# Side-chain changes in a nanobody against a Eubacteriales multidrug transporter

Target, a multidrug transporter from Eubacteriales (possibly a single domain of it): MNGQRFTKKDWTLFRNKISGWQEAYMDGLNKEYIELLSEDGNPSDKFWRLEKRIKEDRKKTGVQIRMSRSNLIYNIISLVNEGAIRFDDLEEFSDELKETVSAFVKK

Starting nanobody, numbered sequentially along the chain: QVQLVESGGGLVQAGGSLRLSCAASGFTISDYLVGWYRQAPGKQRELVAAILPGGSTVYADFVKGRFTISRGNAKNTVYLQMNSLSVEDTAVYYCATLIVSEETEDYRIYWGQGTQVTVSS

Modelled complex:
Amino acid sequence: MNGQRFTKKDWTLFRNKISGWQEAYMDGLNKEYIELLSEDGNPSDKFWRLEKRIKEDRKKTGVQIRMSRSNLIYNIISLVNEGAIRFDDLEEFSDELKETVSAFVKK
Amino acid sequence: QVQLVESGGGLVQAGGSLRLSCAASGFTISDYLVGWYRQAPGKQRELVAAILPGGSTVYADFVKGRFTISRGNAKNTVYLQMNSLSVEDTAVYYCATLIVSEETEDYRIYWGQGTQVTVSS
Repeated sequence: MNGQRFTKKDWTLFRNKISGWQEAYMDGLNKEYIELLSEDGNPSDKFWRLEKRIKEDRKKTGVQIRMSRSNLIYNIISLVNEGAIRFDDLEEFSDELKETVSAFVKK
Repeated sequence: QVQLVESGGGLVQAGGSLRLSCAASGFTISDYLVGWYRQAPGKQRELVAAILPGGSTVYADFVKGRFTISRGNAKNTVYLQMNSLSVEDTAVYYCATLIVSEETEDYRIYWGQGTQVTVSS
């Protein structure tokens, strides 16, 4: 029944951390792209597989995000489920936010 | 008033299939996160699958490609197609949504009543 309210601390933490999280995630994606391009196979097949992969990945929250307070909880849930962050990366966030996030992420 | 009503559970033989439905009222399912959870006797409730407002999906590792979550926006209903069921899938399955209000800055989880899935060998 009771709602939970976004805290200024949680919002401030997210704003301060998000760019670092996205950089680390995209570093990982870039390594995957290098592996894809290094495989045996036709150059054109690898080129179009890479293009398709980037097209898919640009939709992920770890790559692109809509910054707003109302999207805070959905953005965090997406980042965890996409593997851009681990649940443990939320240690500094409020217990209420962490409890809500934990209900919607795979374990 | 937000309401979630699950249906489609029942008794099924191992290897069989079921399709669960979560009919929603009081909100538009495509605007919010909606998920399926399950709880077997003596165990904690665990995520099975969820679909986010943008349409991205997440599945628990135990699903192993056997289940598919989807939305029927015209019917304001979220589905869970369950294939290749095993005895280990026996549980009460719950639908849940995470609703966020921009106006009040509140967020809240709403749960359905649950539907029993029983898989016999």

All structures and binding outcomes described here were computed, and none was measured.

## CDR3 and the target's N-terminal region

The Glu102Gln mutant was predicted to perform on par with the starting design against the target. In the binder's CDR3 loop, Glu102 had hydrogen-bonded to target Ser70 and rested against it. Glutamine only grazed that serine, while binder Glu105 gained packing against target Arg69. The hydrogen bond therefore seemed to be worth little, or to be easily offset. The starting design remained the template, meaning the best design so far, on which the next mutant was built.

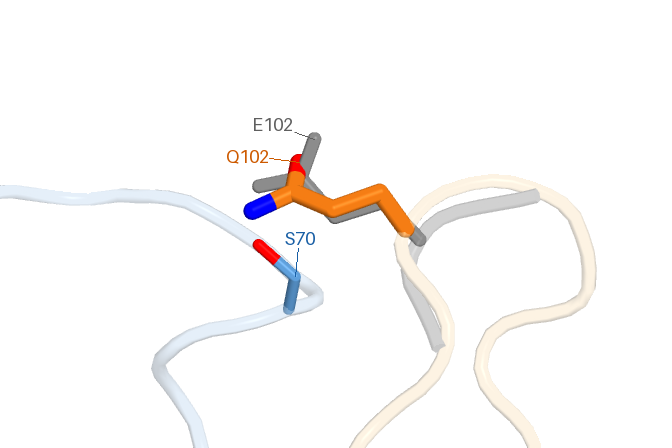
Glu102Gln beside target Ser70, with the old side chain in gray, the new one in orange and the target in blue. Dashes in these pictures mark polar contacts in a single prediction; the text follows the consensus of the predictions, so the two can differ.

Tyr107Asp gave what was likely a poorer binder than the template, according to the model. Tyr107 in CDR3 had formed backbone and side-chain hydrogen bonds with target Gln4, and lay against target Gln4, Arg5, Phe6, Ile73 and Thr100. The mutant could not be placed reliably, but a short, charged aspartate would be ill suited to replace a ring that bridged the target's N-terminal loop and its helices.

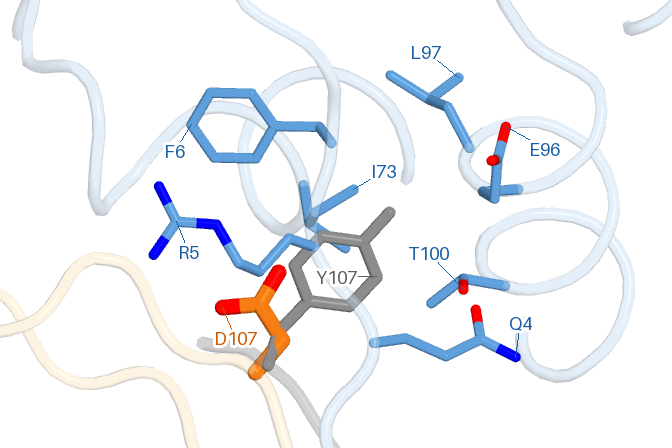
Tyr107Asp with target Gln4, Arg5, Phe6, Ile73, Glu96, Leu97 and Thr100.

Predicted affinity for the Tyr59Ala/Arg108Gln mutant stayed about the same, and neither change was kept. Binder position 59 in CDR2 only brushed target Lys106 with either side chain. In CDR3, Arg108 had touched target Asn2 and Gly3, whereas glutamine reached Gly3 alone. Other contacts shifted: binder Leu47, for example, traded target Lys106 for Phe104, and binder Thr104 lost its backbone hydrogen bond to target Arg5. Neither of the large side chains appeared essential.

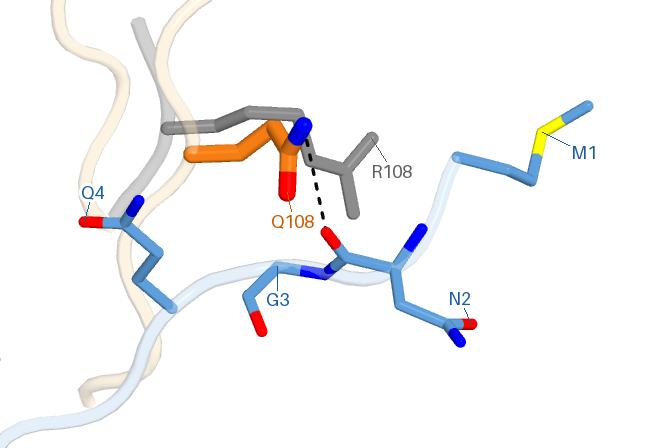
Arg108Gln beside target Met1, Asn2, Gly3 and Gln4.

The Val100His mutant was expected to bind less avidly than the template. The CDR3 valine had nestled among target Phe6, Ser70 and Tyr74. No dependable arrangement emerged for histidine, which was plausibly too large and polar for a space flanked by aromatic rings.

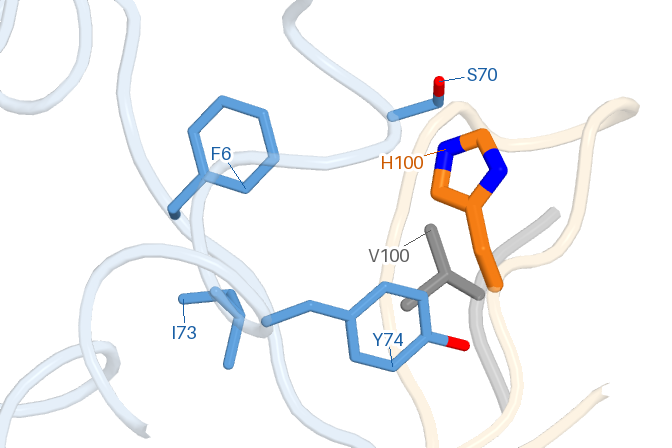
Val100His among target Phe6, Ser70, Ile73 and Tyr74.

Assessed for binding to the target, Asp106Thr was computed to bind more strongly than the template. Asp106 in CDR3 had formed a salt bridge with target Arg5. Threonine gave this up and instead settled along target Gly3, Gln4 and Arg5. A salt bridge can yield little once both charges have shed their water, so a close fit by a small, neutral residue may have been worth more. This mutant became the template.

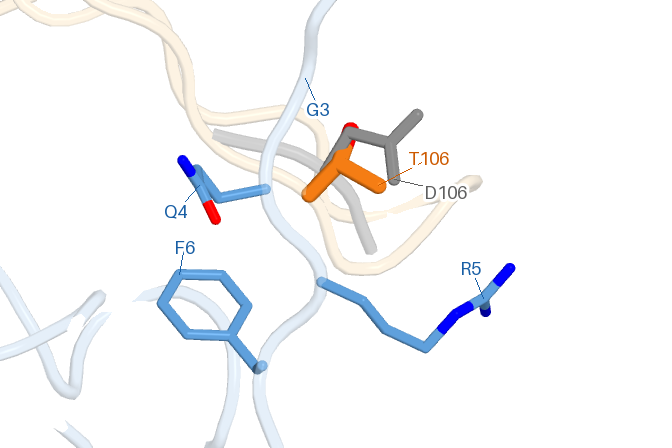
Asp106Thr alongside target Gly3, Gln4, Arg5 and Phe6.

## The helical face around target Tyr74 and Phe104

Per the model, Leu33Asn probably lowered affinity for the target. Leu33 in CDR1 had sat against target Tyr74, Ile77 and Phe104, with a backbone hydrogen bond to Tyr74. The mutant's placement was uncertain. Asparagine is close to leucine in size, so the likelier problem was a polar amide facing a hydrophobic patch.

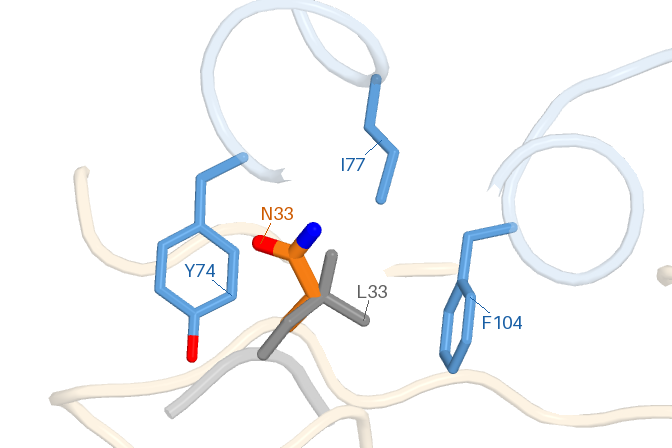
Leu33Asn facing target Tyr74, Ile77 and Phe104.

Against the target, Pro53Trp/Ile109Phe was predicted to perform far worse than the template. Pro53 in CDR2 had leaned on target Tyr74, and Ile109 in CDR3 on target Thr100 and Phe104. Neither new ring could be positioned with confidence. Both changes added bulk where the partners already met, which suggested crowding, though the loss could not be assigned to either one.

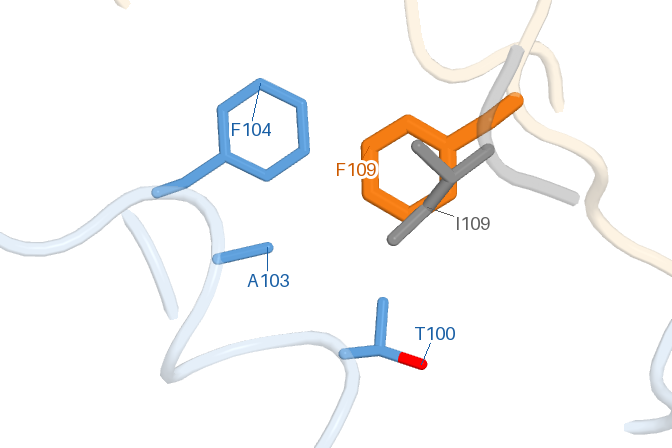
Ile109Phe with target Thr100, Ala103 and Phe104.

Leu52Arg/Tyr107Asp was modelled as a far poorer binder than the template. Leu52 in CDR2 had only skimmed target Tyr74 and Ser78. Binder Tyr107 had contacted target Gln4, Phe6, Ile73 and Thr100, with hydrogen bonds to the backbones of Gln4 and Leu97. The mutant yielded no trustworthy geometry. Its drop exceeded that of Tyr107Asp alone, hinting that arginine added a penalty, although the template had changed in between.

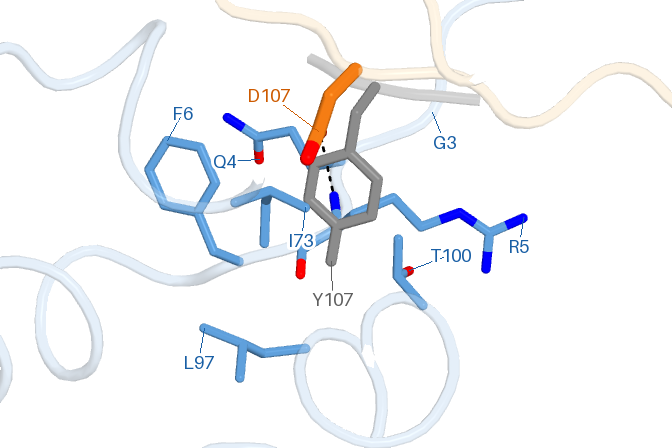
Tyr107Asp with target Gly3, Gln4, Arg5, Phe6, Ile73, Leu97 and Thr100.

Predicted affinity for Leu98Tyr went down sharply. Leu98 in CDR3 had been surrounded by target Ile73, Tyr74, Thr100 and Phe104, and its backbone hydrogen-bonded to Tyr74. The model did not settle on a position for tyrosine. Such an enclosed site probably had no room for a longer, rigid side chain tipped with a hydroxyl.

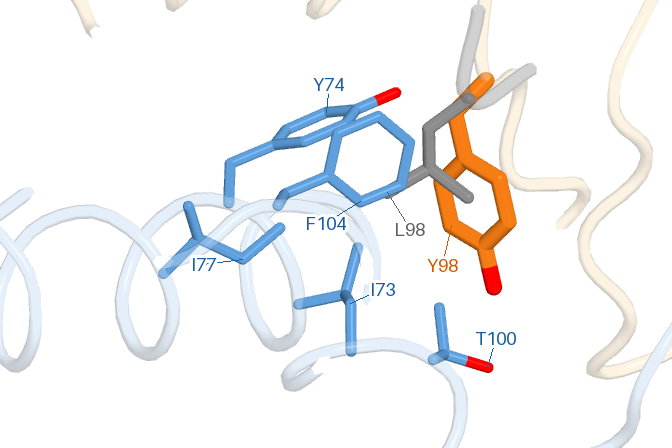
Leu98Tyr among target Ile73, Tyr74, Ile77, Thr100 and Phe104.

## Around the helical face, from target Ser70 to Lys106

The Glu102His mutant was expected to bind about as well as the template and was not kept. In this template, binder Glu102 simply rested on target Ser70. Histidine did the same, while binder Glu105 gained a salt bridge to target Arg69. Together with the glutamine result, this suggested that position 102 did not need a negative charge.

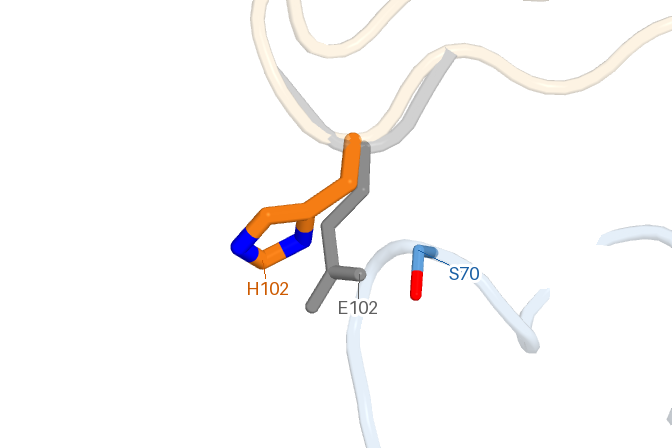
Glu102His next to target Ser70.

Ile109Asn/Tyr110Ala was computed to bind the target less strongly than the template. Binder Ile109 had covered target Thr100 and Phe104, while its CDR3 neighbour Tyr110 had no lasting contact with the target. The new contacts could not be established. Losing the hydrophobic isoleucine was a plausible cause, but removing the tyrosine might also have unsettled the loop.

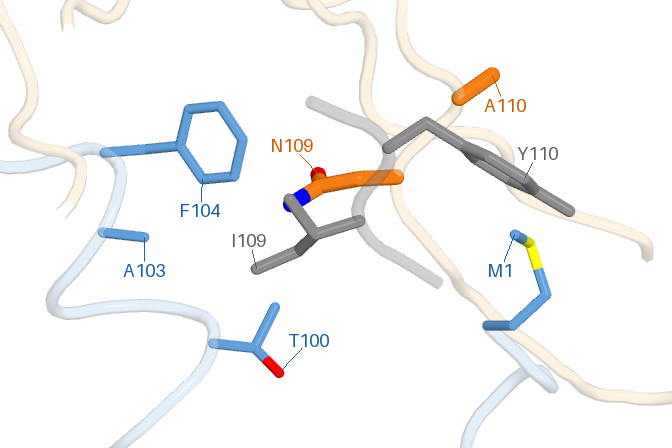
Ile109Asn/Tyr110Ala with target Met1, Thr100, Ala103 and Phe104.

Per the model, Pro53Leu probably did not alter affinity, so proline stayed. Leucine met target Tyr74 as proline had. Binder Leu52 gained contact with target Asn81, binder Tyr37 lost contact with target Phe104, and a backbone hydrogen bond to Tyr74 appeared at binder Val100 as one vanished at Leu33. Position 53 thus seemed to accept a moderately larger aliphatic residue, which left open whether it could take tryptophan.

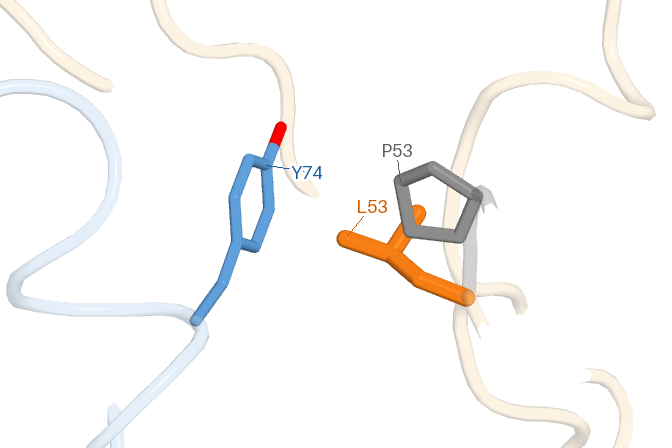
Pro53Leu next to target Tyr74.

The Val34Thr/Tyr59Ile mutant was predicted to perform better against the target than the template. Binder position 34 in CDR1 made no steady contact before or after, and position 59 remained at the fringe of target Lys106. Elsewhere, binder Leu47 gained contact with target Phe104, and binder Leu33 lost its backbone hydrogen bond to target Tyr74. These contacts did not explain the gain. Both changes were carried into the new template.

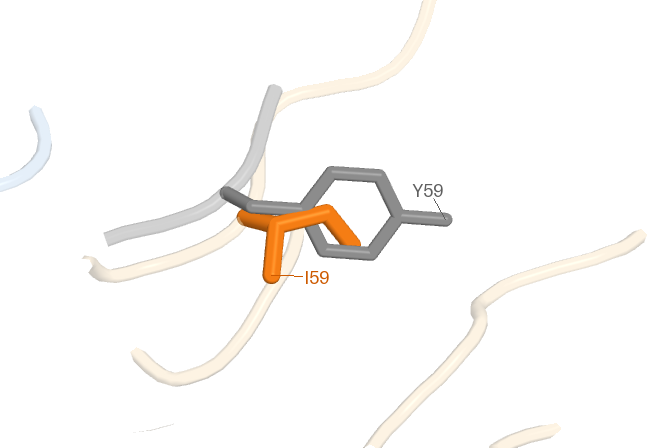
Tyr59Ile, with no target residue near enough to be drawn.

Predicted affinity for Ile59Tyr/Arg108Lys stayed level, leaving the template as it was. The restored tyrosine hardly met target Lys106. Binder Arg108 had touched target Met1 and Gly3 and hydrogen-bonded to the Met1 backbone. Lysine kept only the Gly3 contact, while binder Leu33 regained its bond to target Tyr74. The result hinted that Thr34 mattered more than Ile59 in the preceding gain, but the accompanying change at 108 prevented a clean comparison.

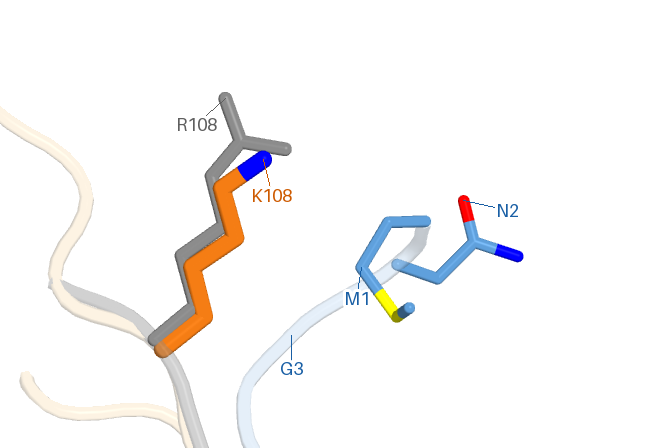
Arg108Lys beside target Met1, Asn2 and Gly3.

## The patch around target Ile77, and the flanking loops

The Leu52Phe mutant was expected to bind more avidly than the template. Where the CDR2 leucine had scarcely reached target Tyr74 and Ser78, phenylalanine lay against Ile77 and Ser78. Binder Leu33 also recovered its backbone hydrogen bond to target Tyr74, and binder Arg108 lost its packing against target Met1. The broader ring probably filled space that leucine had left empty. This mutant became the template.

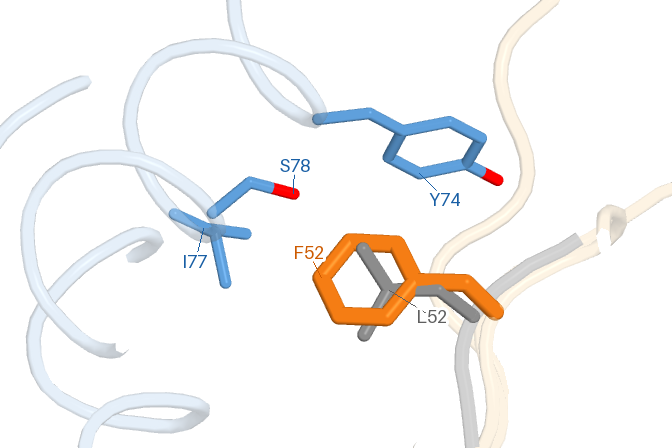
Leu52Phe with target Tyr74, Ile77 and Ser78.

Leu33Phe was computed to bind far less strongly than the template. Phenylalanine retained leucine's contacts with target Tyr74, Ile77 and Phe104, along with the backbone hydrogen bond, but binder Phe52 lost its hold on Ile77. The two rings may have competed for space. The same substitution that helped at a loosely fitting position thus appeared to overfill one that was already snug.

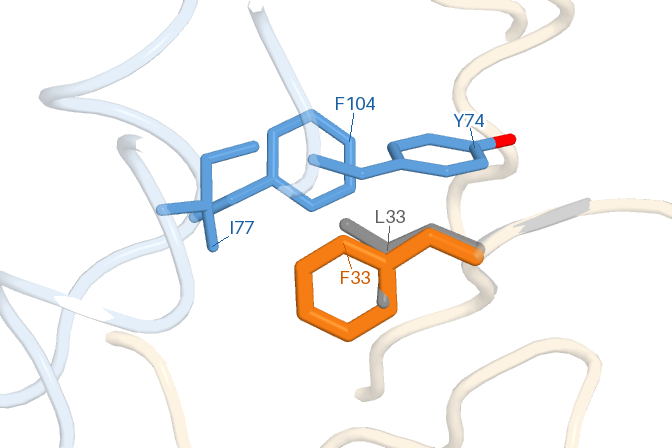
Leu33Phe facing target Tyr74, Ile77 and Phe104.

According to the model, Ile59Asp/Thr106Tyr probably lowered affinity. Binder position 59 still made only glancing contact with target Lys106, and the aspartate formed no salt bridge with it. At binder position 106, tyrosine kept threonine's contacts with target Gln4 and Arg5 and added Gly3. The contacts did not account for the loss, and either change could have caused it.

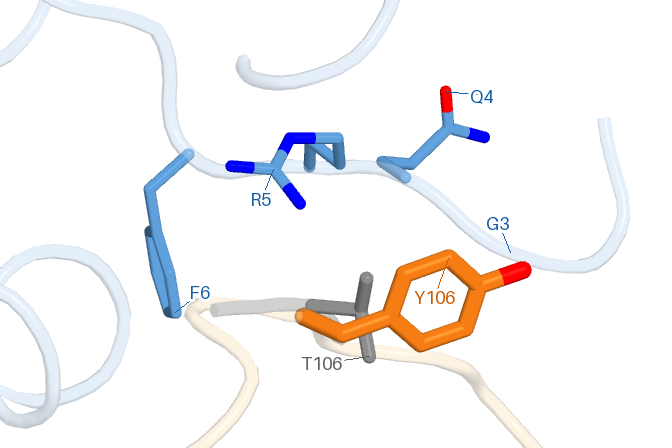
Thr106Tyr alongside target Gly3, Gln4, Arg5 and Phe6.

Against the target, Phe52Lys was predicted to perform worse than the template. Lysine hydrogen-bonded to target Ser78 but gave up the ring's packing against Ile77 and Ser78. A polar bond from a flexible, charged side chain apparently could not replace that nonpolar contact, in keeping with the poor result for the mutant containing Leu52Arg.

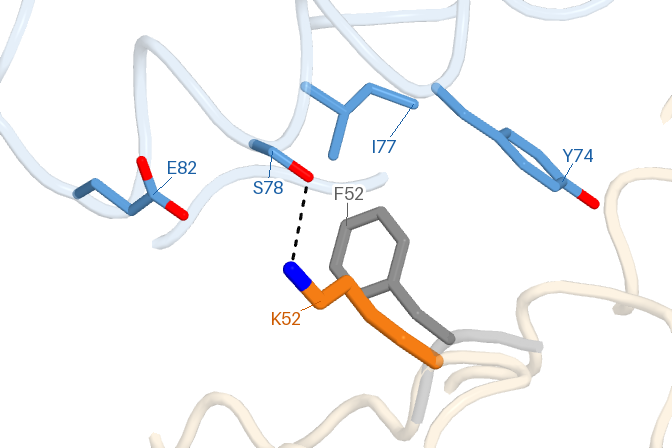
Phe52Lys with target Tyr74, Ile77, Ser78 and Glu82.

## The whole interface

The best design overall carried Val34Thr/Leu52Phe/Tyr59Ile/Asp106Thr. It was predicted to bind far better than the starting nanobody, and its interface was modelled with confidence.

Its sequence: QVQLVESGGGLVQAGGSLRLSCAASGFTISDYLTGWYRQAPGKQRELVAAIFPGGSTVIADFVKGRFTISRGNAKNTVYLQMNSLSVEDTAVYYCATLIVSEETETYRIYWGQGTQVTVSS

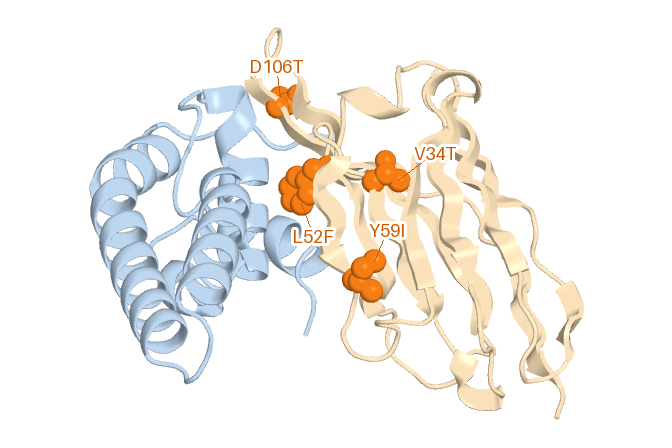
The final complex, with the target in pale blue, the binder in pale orange and the side chains that differ from the start as orange spheres.

The predictions favored a binder that covered the target's helical face, around Ile73, Tyr74, Ile77, Thr100 and Phe104, with hydrophobic side chains of matching size. Binder Leu33, Leu98, Val100 and Ile109 supplied aliphatic packing, position 52 did best with phenylalanine, and position 53 accepted proline or leucine. Binder Tyr37, Leu47, Val58 and Asp61 extended the interface toward the target's C-terminal end, but were never varied.

Along the target's N-terminal loop, the predictions favored keeping binder Tyr107 and placing threonine rather than aspartate at 106, within a CDR3 stretch held to the target by backbone hydrogen bonds. Binder positions 102 and 108 appeared tolerant, and Thr34 with Ile59 was favored as a pair for reasons the contacts did not reveal.

The predictions argued against polar or charged replacements at binder positions 33, 52, 100 and 107, and especially against aromatic rings at 33 and 98. Replacing Ile109 also looked risky, though it was only tested alongside other changes. Added bulk was favored where the old side chain fell short of the target, and gave no predicted benefit where the fit was already close.